# Varying an antibody against an Fe2+/Zn2+ uptake regulation protein

At the end of a helix in the Fe2+/Zn2+ uptake regulation protein from Cytophagales sits a glutamate, which the starting antibody Fv surrounded with its heavy-chain loops. Nearby, a target arginine faced the light chain. All structures and binding changes described here were predicted by computation, not observed in experiments.

Target sequence: MHHFPSPTDFLKKHELRKTPCRMAILESFLNTQNALSHQNIEELVGEEFDRVTIYRTLTSFEEKGILHRVPNMSGQAKYALCESNCDEHQHKENHVHFKCQECQNVYCLSQVQLPDLNLPQGYKVEEAEFLLSGTCDKCNF

Starting design: VH: QVQLQESGPGLVKPSQTLSLTCSFSGFSLSTYGMGVGWIRQPSGKGLEWLAHIWKSGKTYYNPSLKSRLTISKDTSKNQVSLKITSVTAADTAVYFCAHSRRAPGAYDYWGQGTLVTVSS VL: DIQMTQSTSSLSASVGDRVTITCRASQSVVNSLNWYQQKPGKAVKLLIYYASTLQSGVPSRFSGSGSGTDYTLTISSLQQEDFATYFCQQDFDTPKTFGQGTKLEIK

Predicted structure:
Amino acid sequence: MHHFPSPTDFLKKHELRKTPCRMAILESFLNTQNALSHQNIEELVGEEFDRVTIYRTLTSFEEKGILHRVPNMSGQAKYALCESNCDEHQHKENHVHFKCQECQNVYCLSQVQLPDLNLPQGYKVEEAEFLLSGTCDKCNF
Amino acid sequence: QVQLQESGPGLVKPSQTLSLTCSFSGFSLSTYGMGVGWIRQPSGKGLEWLAHIWKSGKTYYNPSLKSRLTISKDTSKNQVSLKITSVTAADTAVYFCAHSRRAPGAYDYWGQGTLVTVSS
Amino acid sequence: DIQMTQSTSSLSASVGDRVTITCRASQSVVNSLNWYQQKPGKAVKLLIYYASTLQSGVPSRFSGSGSGTDYTLTISSLQQEDFATYFCQQDFDTPKTFGQGTKLEIK
Repeated sequence: MHHFPSPTDFLKKHELRKTPCRMAILESFLNTQNALSHQNIEELVGEEFDRVTIYRTLTSFEEKGILHRVPNMSGQAKYALCESNCDEHQHKENHVHFKCQECQNVYCLSQVQLPDLNLPQGYKVEEAEFLLSGTCDKCNF
Repeated sequence: QVQLQESGPGLVKPSQTLSLTCSFSGFSLSTYGMGVGWIRQPSGKGLEWLAHIWKSGKTYYNPSLKSRLTISKDTSKNQVSLKITSVTAADTAVYFCAHSRRAPGAYDYWGQGTLVTVSS
Repeated sequence: DIQMTQSTSSLSASVGDRVTITCRASQSVVNSLNWYQQKPGKAVKLLIYYASTLQSGVPSRFSGSGSGTDYTLTISSLQQEDFATYFCQQDFDTPKTFGQGTKLEIK
């Protein structure tokens, strides 16, 4: 179970001014507790904010370390809220994500480290992304 | 199935107000994320986006036509209207209405269009 | 305003040909790019949205690609019914501008 600060506290921590769009997008992430694509966010708030405003807000949040990209093999990039250990210098988190097959949520398991890989001679890893699938703690009873 | 039909006067004199109606079925503007837009095409030319209205009542206009445009909806009648004031010959075109959902936003169903000629 | 340019206004091709139509935006539209088909006397038809996603009911010979400012519509094997005018459109920012159109004609 993740504890996230309020939208106002998120913005204050990252030295961002409140705007209706920033508040609405953060509330969307907090209410769903899930990774969201640009299209998912448009479905939630899109009548109030045009696409360019949503895009700029998501980009700013990624740059400030409020959001990070989540591995997605089948579609648009998804974003998730960063836990407090994300810095504004680091746009990407190389850690494990977990998709629950019961509730369909995607969780960021920031405390789980990527495994060491033994690769054939001559291979160099530039990036590694792990997406696990199974049953989350909320659905495992 | 989504269907849209434009209706308009056919012929309008310069300086008058052009009024168009889009009647539709297969969706409702009582549903979140539904919208209707207006697009026009002068003879032998490309498509020009004019205006859009969402279920919420939020409206968007092409700034090149400035304040001459007004889009409105009547949710109970499944209709969207467009008014263009102070028309000139440059407003002669085929006028289309089209449906979109906020996501993905593209105009996925169009009416067949109605010709409006501005002539004295 | 984001201006959309289709540099080719008319293109001649034969049935069975592979056809590409290009579209360039004056600034990045971040894959918010749609393709439409228009035939005389018919309603305009959506083919592609989000640059590369095929609309339901559109034949798989149509495909879209590109990113940023440069986008392409491809018809892999041209059919008789594909002779039409093709428009790109950005829906990233208002106004939602269209390209000038590319008319695909029988050679």

Numbering is sequential along each chain and follows no antibody scheme. Binder residues carry a VH or VL label, while unlabelled ones, such as that glutamate (Glu47) and arginine (Arg51), are the target's. Each mutant was built on and compared with the reference, the best design up to that point.

## 1. VH Arg102Tyr/VL Phe92Ser

VH Arg102, in CDR-H3, lay against Gly46 and hydrogen-bonded to the backbones of Gly46 and Phe49. VL Phe92, in CDR-L3, nestled against Arg51, Val52 and Tyr55 and shared a main-chain hydrogen bond with Val52. The prediction classified this mutant as affinity-reducing, and the starting design remained the reference.

No reliable pose emerged. Serine probably could not fill the phenylalanine's place, but neither mutation was tested alone.

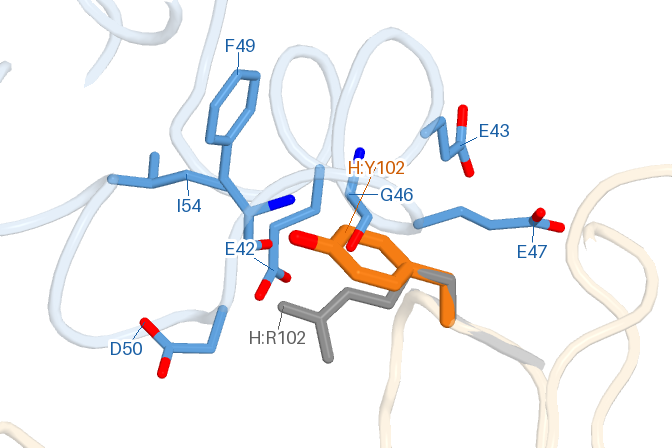
VH Arg102Tyr laid onto the earlier pose, with the old side chain gray, the new one orange, and target residues including Gly46 and Phe49 blue. Throughout, dashed lines are the polar contacts of just the one model drawn; only those that persist from model to model count as bonds in the text.

## 2. VH Lys55Arg/VH Arg102Ile

VH Lys55, in CDR-H2, only grazed Glu47, while VH Arg102 bonded to the target backbone at Gly46 and Phe49. This variant was predicted to engage the target more strongly than the reference did, and both mutations were carried forward.

VH Arg55 lay along Glu47 and formed a salt bridge with it. VH Ile102 gave up the arginine's hydrogen bonds and rested against Gly46 and Glu47, while the VH Ser56 backbone lost its bond to Glu47. The new charge pair plausibly helped, although either mutation could account for the gain.

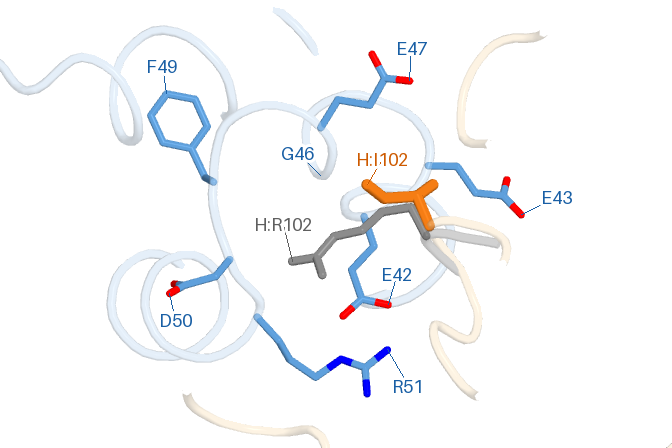
VH Arg102Ile beside target Gly46, Glu47 and Phe49.

## 3. VH Tyr32Ser

VH Tyr32, in CDR-H1, leaned on Glu43 and Glu47 and hydrogen-bonded to the backbones of Glu43 and Leu44. The serine mutant was worth a look because it hardly moved predicted binding. It was not kept.

VH Ser32 merely brushed Glu47, and VH Arg55 stopped packing against that glutamate. However, VH Ser56 and VH Tyr60 gained hydrogen bonds to Glu47, which may have offset the losses.

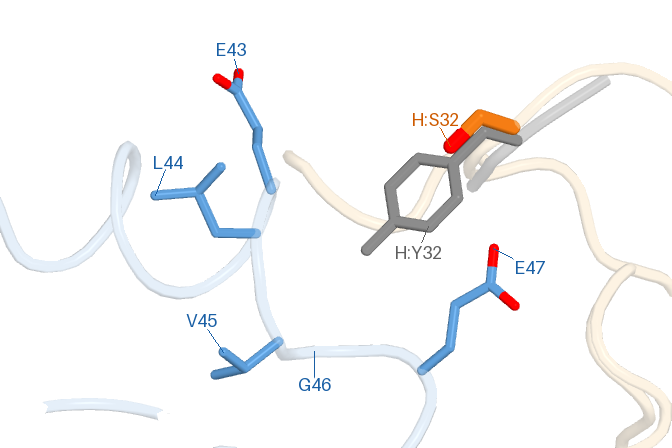
VH Tyr32Ser with target Glu43, Leu44 and Glu47.

## 4. VH Ile102Val

VH Ile102 rested against Gly46 and Glu47, and valine shortened it by one carbon. Relative to the reference, this mutant was expected to bind better, so it became the new reference.

VH Val102 packed against Gly46 alone, and VH Ser56 regained backbone and side-chain hydrogen bonds to Glu47. The smaller branched residue may have left that glutamate room to settle against CDR-H2.

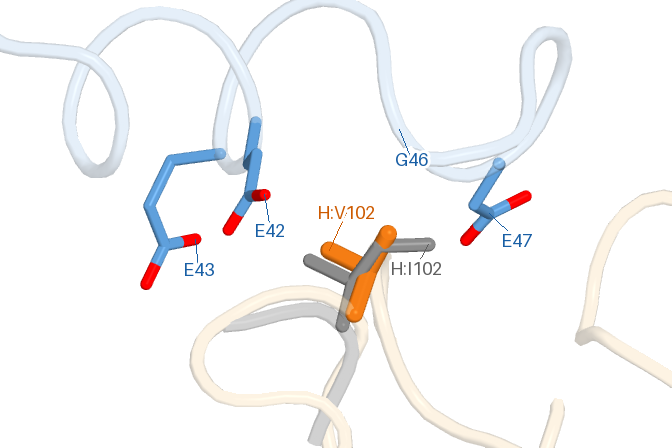
VH Ile102Val next to target Gly46 and Glu47.

## 5. VH Arg101Ser

VH Arg101, in CDR-H3, had no persistent contact with the target. Its replacement by serine was computed to be strongly affinity-reducing and was dropped.

The mutant could not be placed with confidence, and direct contacts did not explain the loss. The arginine may have supported the loop's shape or favored an acidic surface through its charge.

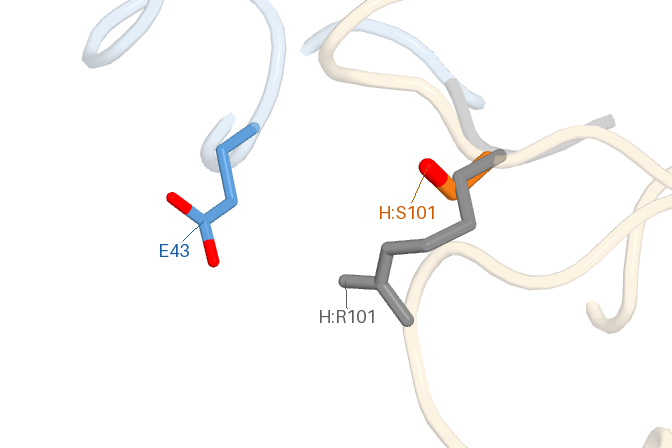
VH Arg101Ser shown with target Glu43.

## 6. VL Val30Ser

VL Val30, in CDR-L1, sat against Tyr55. As modelled, the serine variant engaged the target far less strongly than the reference did, so the valine stayed.

Its pose was too uncertain to assign contacts. A small polar side chain was probably a poor substitute for a hydrophobic one beside the tyrosine ring.

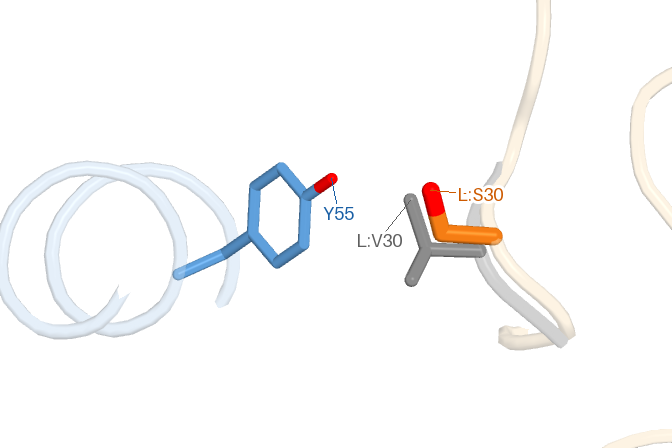
VL Val30Ser overlaid on the earlier pose beside target Tyr55.

## 7. VH Met34Gln

VH Met34, in CDR-H1, made only glancing contact with Glu47. The point of interest in this mutant was that predicted binding stayed about level. The reference was unchanged.

VH Gln34 was just as marginal to Glu47. Polarity seemed to matter little between these similarly sized side chains.

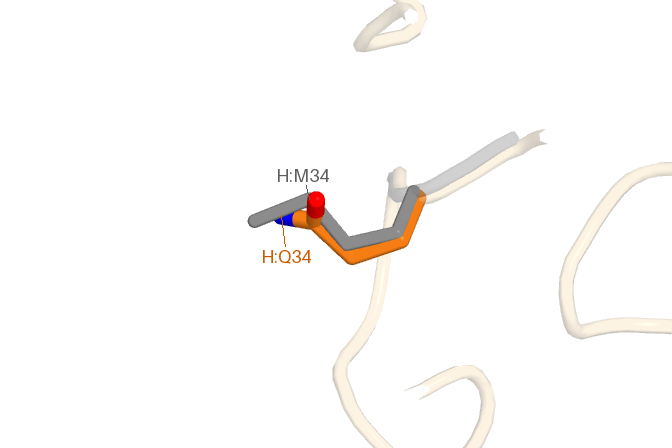
VH Met34Gln, with no target residue close enough to draw.

## 8. VH Arg55His

VH Arg55 packed along Glu47 and paired with its charge. Relative to the reference, the histidine mutant was expected to bind far worse, and it was set aside.

There was no dependable pose to inspect. Histidine is shorter and mostly uncharged at neutral pH, so it probably could not sustain the salt bridge. Lysine had scarcely reached Glu47 despite being positive, suggesting that arginine's flat guanidinium group mattered too.

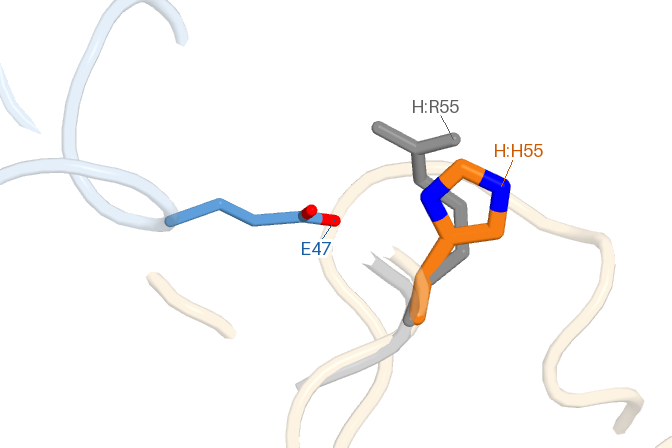
VH Arg55His superimposed on the earlier pose near target Glu47.

## 9. VH Gly105Glu/VL Asp93Asn

VH Gly105, in CDR-H3, skimmed Arg51. VL Asp93, in CDR-L3, touched Val52 and lay near the similarly negative Asp50. This pair's predicted classification was affinity-reducing, and neither mutation was kept.

VH Glu105 formed a salt bridge with Arg51, and VL Asn93 still met Val52 without the charge clash. Yet VH Pro104 lost its backbone bond to Arg51, VH Tyr60 came off Asp50, and VH Val102 replaced VH Tyr32 in packing against Glu43. These shifts may have outweighed the attractive local chemistry.

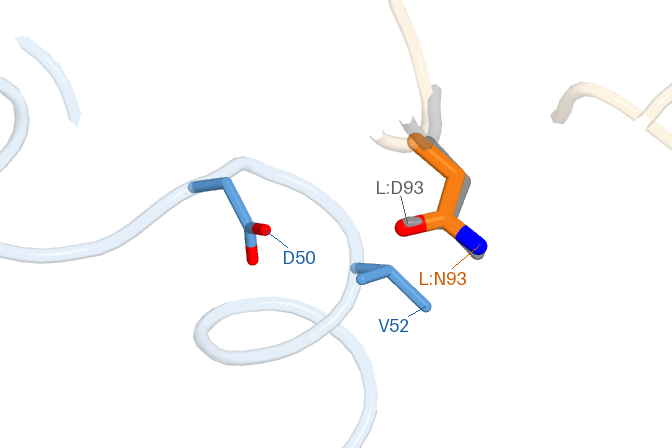
VL Asp93Asn with target Asp50 and Val52.

## 10. VH Pro104Gln

VH Pro104, in CDR-H3, hydrogen-bonded to Arg51 through its backbone. The glutamine variant was predicted to engage the target more strongly than the reference did, and took its place.

VH Gln104 kept that bond and the VH Ala103 backbone also reached Arg51, although VL Tyr50 lost its hydrogen bond to Glu42. With no contact from the new side chain, the benefit may have come from removing proline's constraint on the loop.

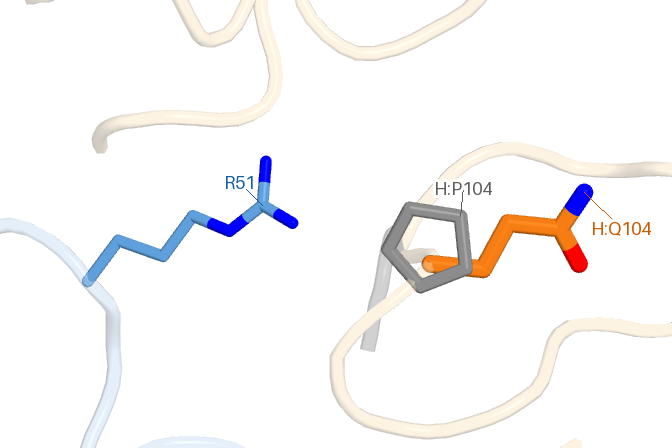
VH Pro104Gln alongside target Arg51.

## 11. VH Ser56Gly

VH Ser56, in CDR-H2, hydrogen-bonded to Glu47 and Glu48 through its hydroxyl, and to Glu47 through its backbone. The glycine mutant deserved a look because it impaired predicted binding. Serine was retained.

VH Gly56 preserved only the backbone bond, and VH Ala103 lost its packing against Glu42. The missing hydroxyl, a good partner for acidic residues, was the likeliest cause.

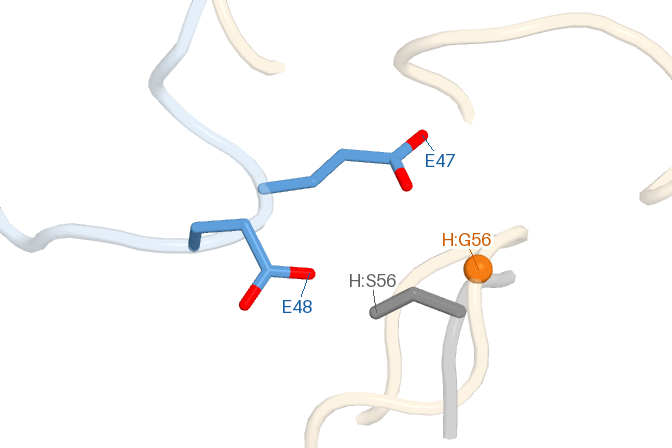
VH Ser56Gly near target Glu47 and Glu48.

## 12. VH Lys58Asn

VH Lys58, in CDR-H2, lay at the fringe of Glu47 and Glu48. Relative to the reference, the asparagine mutant was expected to bind worse and was not adopted.

VH Asn58 did form a hydrogen bond to the Glu47 backbone. Presumably that was worth less than a positive charge near these glutamates, since electrostatic attraction needs no close contact.

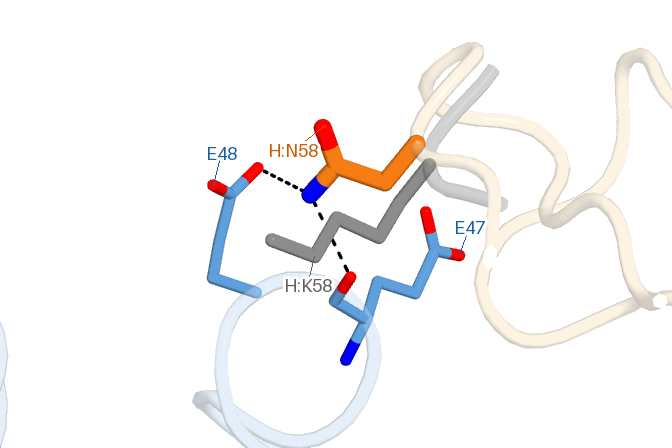
VH Lys58Asn with target Glu47 and Glu48.

## 13. VH Ala103Ser/VL Asp91Ser

VH Ala103, in CDR-H3, fitted against Glu42 and Glu43 while its backbone bonded to Arg51. VL Asp91, in CDR-L3, formed a salt bridge with the same arginine. The prediction classed the mutant as strongly affinity-reducing, and the reference stood.

The complex had no well-defined arrangement. Removing the negative partner of Arg51 was a plausible cause, but its effect could not be separated from that of the VH mutation.

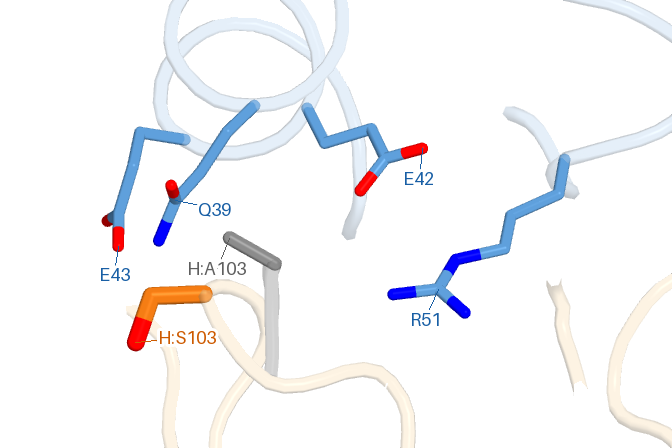
VH Ala103Ser laid onto the earlier pose among target Gln39, Glu42, Glu43 and Arg51.

## 14. VH Tyr32Pro/VH Tyr60Asn

VH Tyr32 bonded to the Glu43 and Leu44 backbones and leaned on Glu47, while VH Tyr60, in CDR-H2, rested on Asp50. This mutant was notable for leaving predicted binding about where it was. It was not carried forward.

VH Pro32 only grazed Glu47, as VH Asn60 did Asp50. Packing was lost between VH Arg55 and Glu47 and between VH Ala103 and Glu42. In possible compensation, VH Lys58 bonded to the Glu48 backbone and VH Val102 met Glu47.

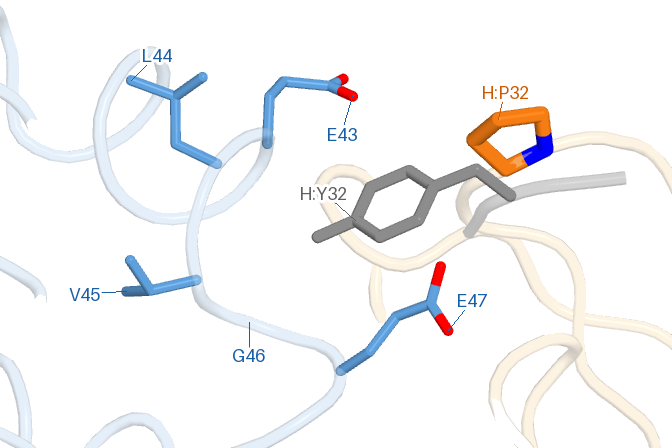
VH Tyr32Pro beside target Glu43, Leu44 and Glu47.

## The final design and what the target favors

The best design was mutant 10, which differed from the start by VH Lys55Arg/VH Arg102Val/VH Pro104Gln. It was predicted to bind far better than the starting design, with moderate confidence in its modelled interface.

Final design: VH: QVQLQESGPGLVKPSQTLSLTCSFSGFSLSTYGMGVGWIRQPSGKGLEWLAHIWRSGKTYYNPSLKSRLTISKDTSKNQVSLKITSVTAADTAVYFCAHSRVAQGAYDYWGQGTLVTVSS VL: DIQMTQSTSSLSASVGDRVTITCRASQSVVNSLNWYQQKPGKAVKLLIYYASTLQSGVPSRFSGSGSGTDYTLTISSLQQEDFATYFCQQDFDTPKTFGQGTKLEIK

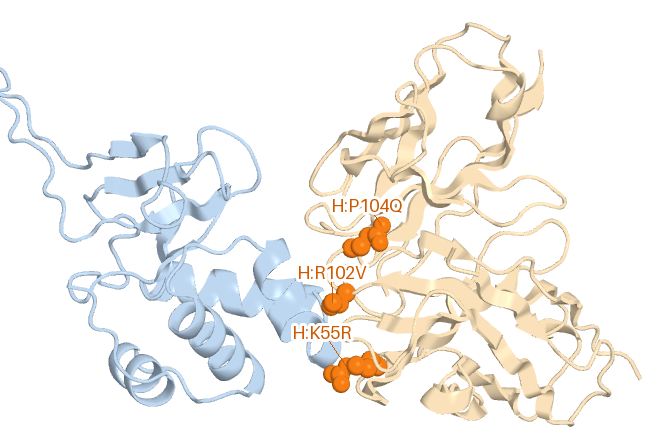
The whole final complex, with the target pale blue, the binder pale orange and side chains that differ from the start as orange spheres.

The predictions favored a binder that held both Glu47 and Arg51. Around Glu47, that meant arginine at VH 55, a serine hydroxyl at VH 56 and a positive side chain at VH 58, with compact valine at VH 102 against Gly46. Arg51 was met by the CDR-H3 backbone, with glutamine preferred to proline at VH 104, and by aspartate at VL 91. Near Tyr55, hydrophobic side chains at VL 30 and VL 92 were favored, although the evidence for VL 91 and VL 92 came only from paired mutations.

VH 32 and VH 34 tolerated the substitutions tried. The predictions argued against putting serine on the hydrophobic patch, adding a salt bridge at the expense of neighboring contacts, and removing the positive residues at VH 55, VH 58 or VH 101, even where they made little direct contact.